# Antibody Fv design against a Bacillota XRE family regulator

The target was a DNA-binding XRE family transcriptional regulator from Bacillota.

Target sequence: MVRNLKPQEVFAQRLKELREENQLTQEQLADQISTSKQVISRYEKNQREPGINIVAKIADFFQVSIDYLAGKINHK

Starting Fv, numbered sequentially along each chain: VH: EVQLVESGAEVKKPGSSVKVSCKASGYTFTDYAMHWVRQAPGQGLEWMGGIVLKHDRTYYAQKFQGRVTITADESTSTAYMELSSLRSEDTAVYYCARVGIQAIHGMAVWGQGTTVTVSS VL: QSALTQPASVSGSLGQSVTISCTGTSSDVRNLNLVSWYQQHPGKAPNLMIYEKKRPSGVSNRFSGSKSGNTASLTISGLQAEDEADYYCSSLLNVNNIVFGGGTKLTVL

Predicted complex (target, then binder):
Amino acid sequence: MVRNLKPQEVFAQRLKELREENQLTQEQLADQISTSKQVISRYEKNQREPGINIVAKIADFFQVSIDYLAGKINHK
Amino acid sequence: EVQLVESGAEVKKPGSSVKVSCKASGYTFTDYAMHWVRQAPGQGLEWMGGIVLKHDRTYYAQKFQGRVTITADESTSTAYMELSSLRSEDTAVYYCARVGIQAIHGMAVWGQGTTVTVSS
Amino acid sequence: QSALTQPASVSGSLGQSVTISCTGTSSDVRNLNLVSWYQQHPGKAPNLMIYEKKRPSGVSNRFSGSKSGNTASLTISGLQAEDEADYYCSSLLNVNNIVFGGGTKLTVL
Repeated sequence: MVRNLKPQEVFAQRLKELREENQLTQEQLADQISTSKQVISRYEKNQREPGINIVAKIADFFQVSIDYLAGKINHK
Repeated sequence: EVQLVESGAEVKKPGSSVKVSCKASGYTFTDYAMHWVRQAPGQGLEWMGGIVLKHDRTYYAQKFQGRVTITADESTSTAYMELSSLRSEDTAVYYCARVGIQAIHGMAVWGQGTTVTVSS
Repeated sequence: QSALTQPASVSGSLGQSVTISCTGTSSDVRNLNLVSWYQQHPGKAPNLMIYEKKRPSGVSNRFSGSKSGNTASLTISGLQAEDEADYYCSSLLNVNNIVFGGGTKLTVL
């Protein structure tokens, strides 16, 4: 399973990485994009698929492409 | 006690560069973001950029992209901000500022400020 | 200049309350993200008074922060002479864009 991750799996990994690189707690990120800590936790655990509007909001906040978050590219 | 001590005042000619230092003490230097904020005489605060050593991340405000370089030396617990191609409008007090424990942009500890004067 | 608008000045009498507003000025700033407030006395570095809605250790409980939509507010109750200073709001718009408001001069009468 680990050779080709699905977009939701890549999103979960890259969201956690971006959040930690910028020294944000899950609660702080949730506040930033107007959602709850529980929703952020579920995204990072790959327990909830994000909608496209949420993906776009996260991409804009971290200044990365949607393609990066979805795993179409490997560089920011 | 957490302290940030900045280098002394500087007088510079237009077209030159200035490098301001900020020596940190009282905490684990690499764990906290360090930001640079300037304030022109009679004007408000303006964010220039920041650095997070733990994650090897440097951030620059778009206005200063290409003119500012932010670095740090872990061995001396010192952050640096270098501003090149100086103009008279760069005359300002330059502050270094560290975030608090639970903040990503809440600048809880400030240096005393470094006055940089750009005149011909 | 700034994407955050503050009144240029506010005033209040000793013992009263004053509120300083901070409003996002662009249609793209519909909710301010992570707002902090700073107090600056003349000749001194700024001092963090409120991060989000919380006070740092050592800051008087006379200072409180609130937010509604794209407007954040700093409320100072029981005004004292030492509260006379410049006050700045700040917001994290994205990881590469921290903005400060233009500042508000508080005069205590």

Every structure and every effect on binding described here came from computation rather than experiment.

Trial 1. Heavy Y32F in CDR-H1 was paired with light L93V in CDR-L3. The tyrosine had only grazed target Q23, and the leucine had lain at the fringe of target Q32 and F61. The pair performed on a par with the starting design in silico, so the start remained the template, the best design so far. Both new side chains stayed peripheral. Contacts gained elsewhere, including a hydrogen bond from light N31 to target S34, brought no evident benefit.

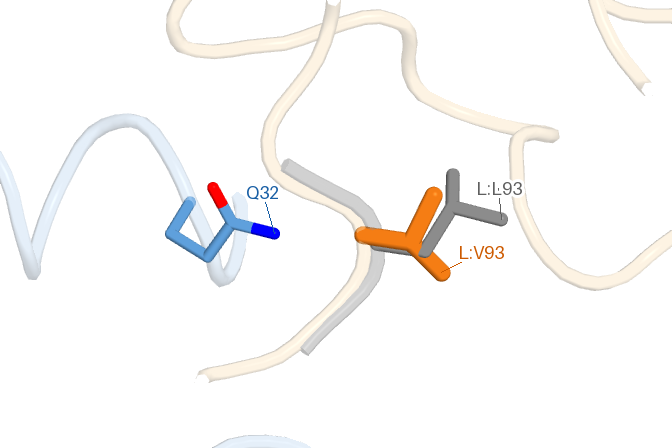
Light L93V beside target Q32, with the old side chain gray, the new one orange and the target residue blue. These views use one predicted model apiece and draw its polar contacts as dashes; some don't hold up in repeat predictions, and the text doesn't count them.

Trial 2. The swaps were heavy H55Y in CDR-H2 and heavy G106A in CDR-H3. The histidine had rested against target E20 and E21 and hydrogen-bonded to the E20 backbone, while the glycine had made no lasting contact. This design was expected to be a much stronger binder and became the template. Heavy Y55 kept the histidine's contacts and also reached target Q23, as did heavy I104. The larger ring may have covered this patch better, but heavy A106, though still clear of the target, could have helped by stiffening its loop.

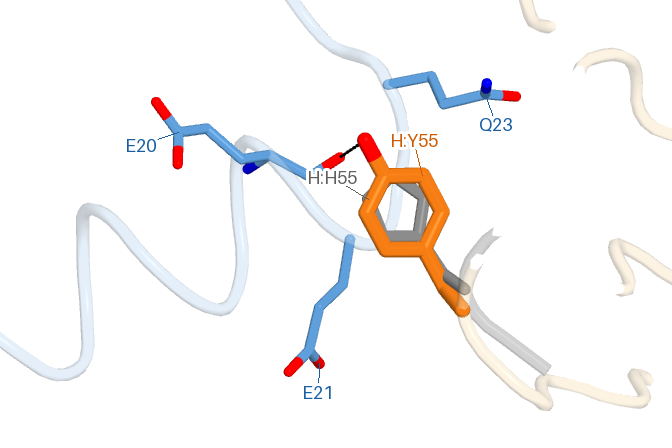
Heavy H55Y with target E20, E21 and Q23.

Trial 3. Heavy G100L replaced a CDR-H3 glycine that had no persistent contact with the target. It outperformed the template in silico and was carried forward. The leucine did not engage the target either, but the backbone of heavy A33 gained a hydrogen bond to target Q23, and heavy Q102 settled against target T25. Heavy I104 shifted from target Q23 and L24 to N22. The benefit was probably indirect, arising from the shape of the loop.

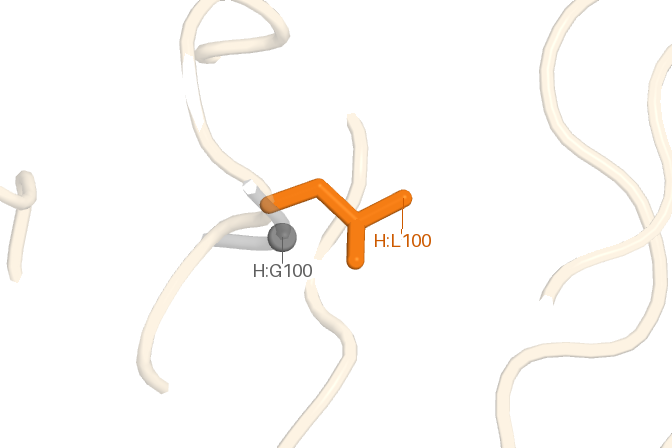
Heavy G100L, with no target residue near enough to be drawn.

Trial 4. Heavy Y59D changed a CDR-H2 tyrosine that had both lain against target N22 and hydrogen-bonded to it. The variant underperformed badly in silico and was dropped. The short aspartate scarcely reached N22, and a new hydrogen bond to that residue from heavy R57 did not compensate. Losing the ring's reach was the likely cost, perhaps compounded by placing an acid near target E21.

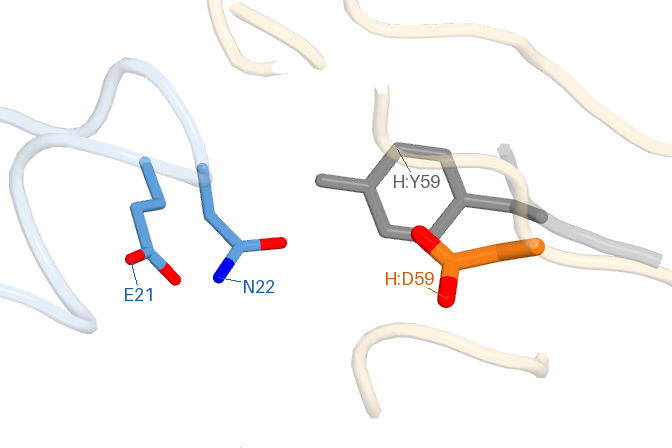
Heavy Y59D with target E21 and N22.

Trial 5. Two CDR-H3 swaps came together, heavy V99S and heavy A103D. The valine had brushed target Q23, and the alanine both Q23 and Q28. A weaker binder was expected, so the template stood. Heavy S99 remained marginal, while heavy D103 formed a hydrogen bond to target Q28. However, the backbone hydrogen bonds from heavy A33 to target Q23 and from heavy Q102 to target Q28 disappeared, along with packing against target T25. This trial alone could not assign the loss to either swap.

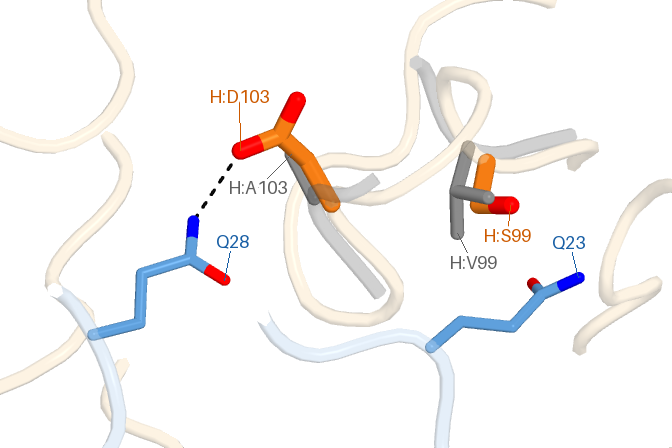
Heavy A103D and V99S with target Q23 and Q28.

Trial 6. Heavy A103L enlarged the same alanine at the edge of target Q23 and Q28. In silico it underperformed the template and was set aside. The leucine made no closer contact. Light E52 came against target Q28, but heavy A33 and Q102 lost the same contacts as in trial 5. That repetition suggested that a larger side chain here, charged or not, disturbed the seating of the loop.

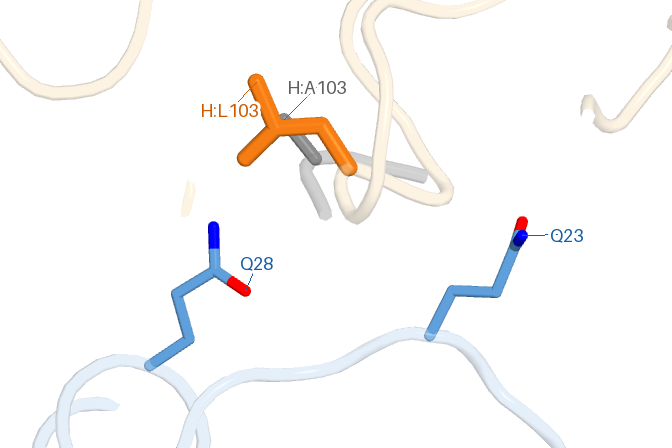
Heavy A103L with target Q23 and Q28.

Trial 7. Heavy V99D put an acid in place of the valine that had skimmed target Q23. The result was expected to be a weaker binder and was not kept. The aspartate hardly met Q23 either, and heavy Y59 stopped packing against target N22. A carboxylate is costly to take out of water, and this one apparently found no partner to repay that cost.

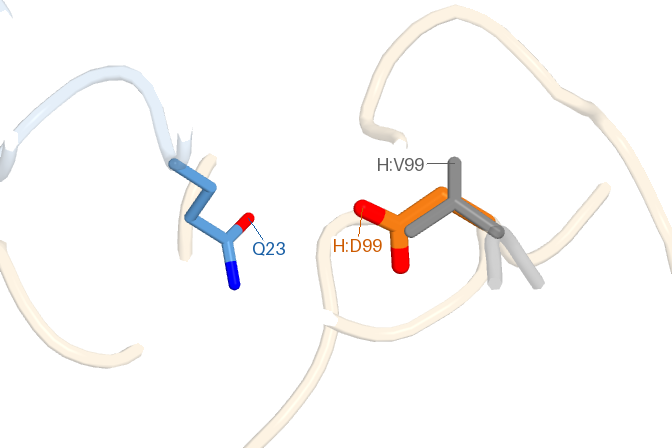
Heavy V99D with target Q23.

Trial 8. Heavy R57Y exchanged a CDR-H2 arginine that had formed a salt bridge with target E21 while sitting near the like charge of target K76. It underperformed in silico by a wide margin, and the arginine stayed. The tyrosine made only glancing contact with K76, and light N31 lost its hydrogen bond to target S34. The salt bridge seemed to be worth far more than any relief from repulsion.

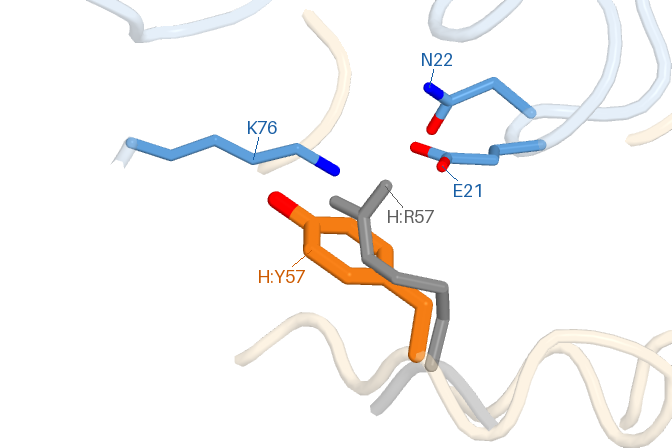
Heavy R57Y with target E21, N22 and K76.

Trial 9. Heavy Y55K was combined with light N31K in CDR-L1. In the template, the tyrosine had lain over target E20 and E21, and the asparagine had hydrogen-bonded to target S34. The combination was expected to bind more weakly and was discarded. Heavy K55 packed only against E21, without a salt bridge, and light K31 just brushed target D31 and S34. Light K67 gained a salt bridge to target D31, but heavy Y59 lost its packing against target N22. Added positive charge apparently did not make up for the lost contacts.

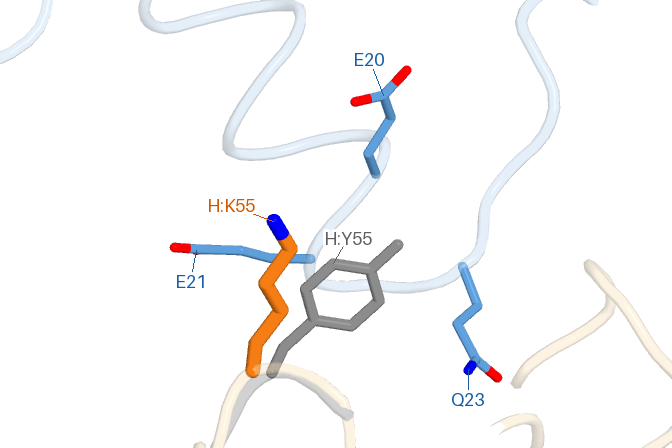
Heavy Y55K with target E20, E21 and Q23.

Trial 10. Heavy A33T altered a CDR-H1 residue whose backbone had hydrogen-bonded to target Q23. The template outperformed this variant in silico and was retained. The threonine kept that bond and added another to Q23, yet light V95 came away from target N22 and light N31 from target S34. The branched side chain may have gained its local bond at the expense of the wider fit.

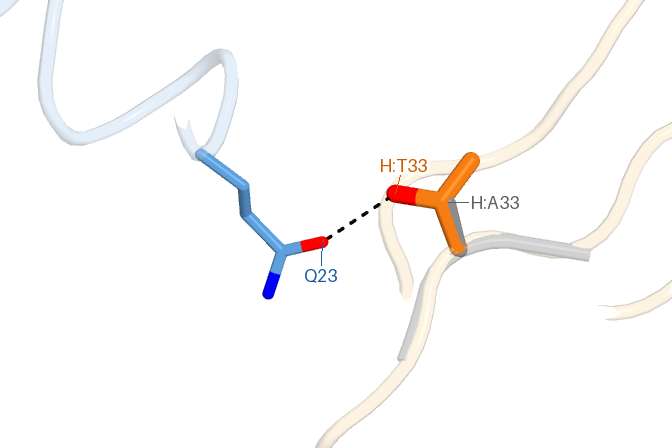
Heavy A33T with target Q23.

Trial 11. Light N31Y replaced the asparagine that had hydrogen-bonded to target S34. Binding was expected to be about the same, and the template was unchanged. The tyrosine found no stable contact, and light L34 took over from light N33 in packing against target Q32. The S34 bond therefore looked dispensable. This pointed toward heavy Y55K as the liability in trial 9, although lysine at light 31 was never tested alone.

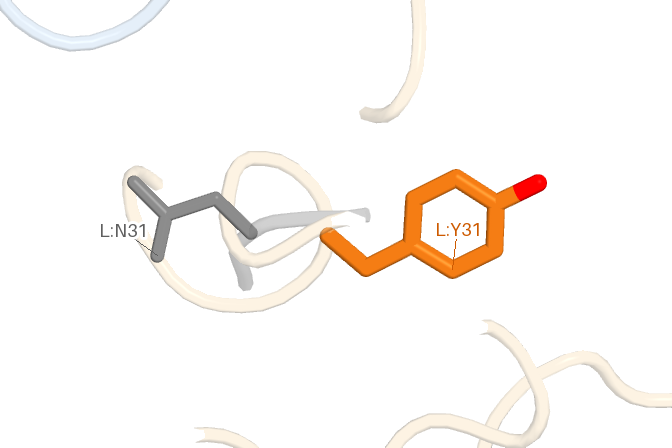
Light N31Y, with the old binder laid onto the new pose and no target residue near enough to be drawn.

Trial 12. Light L92V and light N94S were made together in CDR-L3. The leucine had leaned on target F61, and the asparagine on target F61 and Q63. The pair underperformed in silico and was left behind. Both smaller residues kept those partners, and the backbone of light V92 added a hydrogen bond to target Q32. The contacts did not explain the decline.

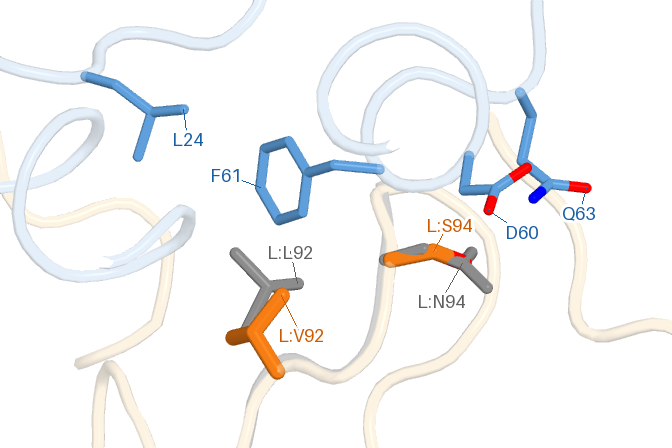
Light N94S and L92V with target L24, D60, F61 and Q63.

Trial 13. Heavy Y55W and light N94G changed the tyrosine over target E20 and E21 and the asparagine against target F61 and Q63. A far weaker binder was expected, and neither swap was adopted. The tryptophan held only E21, while the glycine lost Q63 and scarcely reached F61. Packing thus thinned at two sites, and glycine may also have loosened CDR-L3, but the share of each swap was unresolved.

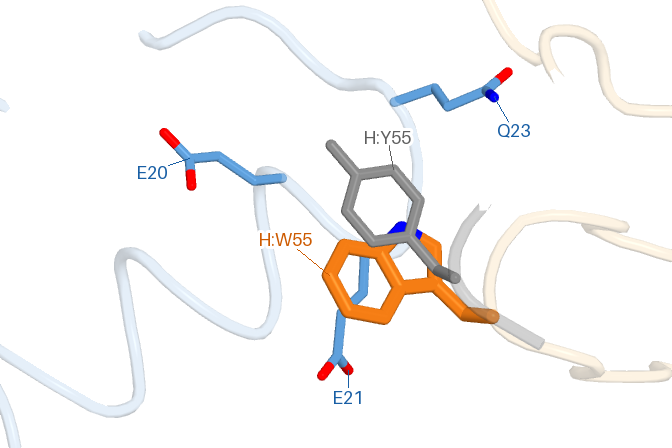
Heavy Y55W with target E20, E21 and Q23.

Trial 14. Light N33D in CDR-L1 accompanied light N96M in CDR-L3. Light N33 had packed against target D31 and Q32 and hydrogen-bonded to the D31 backbone, whereas light N96 had only grazed target Q63. The design underperformed heavily in silico, leaving the template in place. The methionine made fuller contact with Q63. The aspartate stayed against target D31 but lost Q32 and the hydrogen bond. Replacing an amide donor with an acid beside another acid was the likelier cause, though it was not isolated.

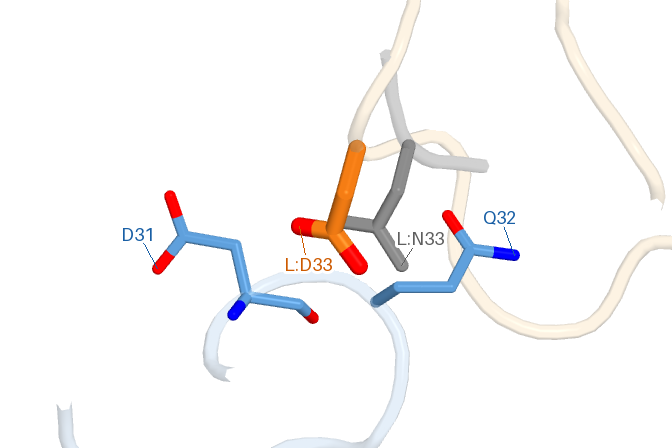
Light N33D with target D31 and Q32.

Trial 15. Heavy V99S was made alone, at the valine bordering target Q23. It outperformed the template in silico and replaced it. The serine still only brushed Q23. Heavy I104 regained target L24, while heavy A33 lost its bond to target Q23 and heavy Q102 left target T25. These changes did not clearly explain the gain, though a small neutral residue may have suited the loop better than valine or aspartate. Since trial 5 differed only by heavy A103D, that swap accounted for the earlier loss.

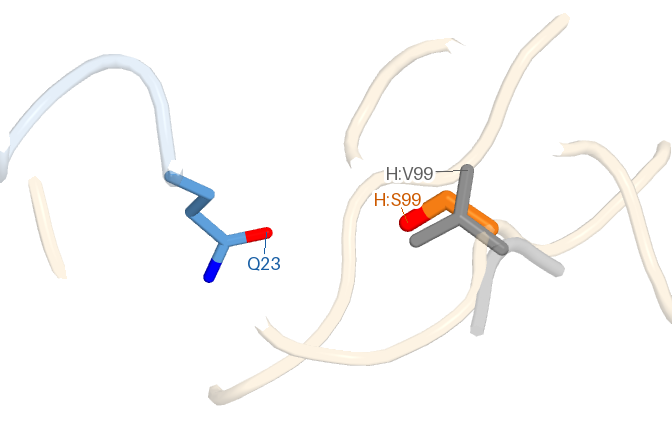
Heavy V99S with target Q23.

The best design came from trial 15 and carried heavy H55Y, V99S, G100L and G106A, with the light chain unchanged. It was expected to be a much stronger binder than the start, and its interface was predicted with confidence.

Final Fv: VH: EVQLVESGAEVKKPGSSVKVSCKASGYTFTDYAMHWVRQAPGQGLEWMGGIVLKYDRTYYAQKFQGRVTITADESTSTAYMELSSLRSEDTAVYYCARSLIQAIHAMAVWGQGTTVTVSS VL: QSALTQPASVSGSLGQSVTISCTGTSSDVRNLNLVSWYQQHPGKAPNLMIYEKKRPSGVSNRFSGSKSGNTASLTISGLQAEDEADYYCSSLLNVNNIVFGGGTKLTVL

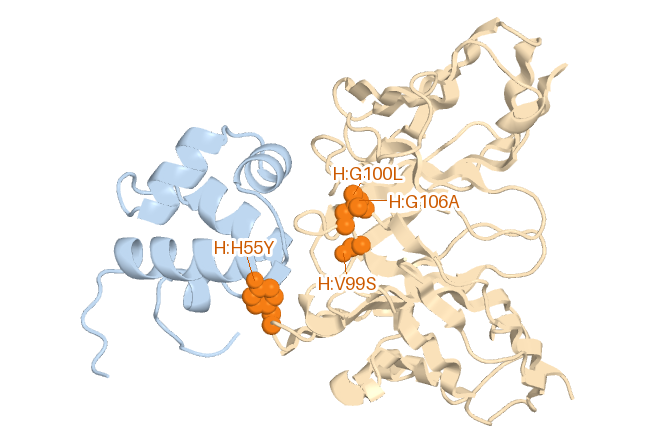
The whole final complex, with the target pale blue, the binder pale orange and the side chains that differ from the start as orange spheres.

Against target E20, E21 and N22, the predictions favored a CDR-H2 with tyrosine at heavy 55 for packing, arginine at heavy 57 for the salt bridge, and tyrosine at heavy 59 for packing and a hydrogen bond. In CDR-H3 they favored serine at heavy 99 and leucine at heavy 100, probably for loop shape. Alanine at heavy 106 was tested only alongside H55Y. In the final model, the backbones of heavy D31 and A103 bonded to target Q23, that of heavy Q102 bonded to target Q28, and heavy I104 covered target L24.

On the light chain, the predictions favored keeping a neutral amide at light 33 beside target D31, and light L92 and N94 against target F61, although this evidence came from paired swaps. Light V95, never varied, packed against target N22, F61, F62 and Q63, while light 31 tolerated tyrosine.

The predictions disfavored aspartate at heavy 59, 99 and 103 and probably light 33, extra bulk at heavy 33 or 103, and loss of the E21 salt bridge. Lysine and tryptophan at heavy 55 appeared only in pairs that underperformed. An added hydrogen bond was no guarantee of better predicted binding, particularly when established contacts were lost along with it.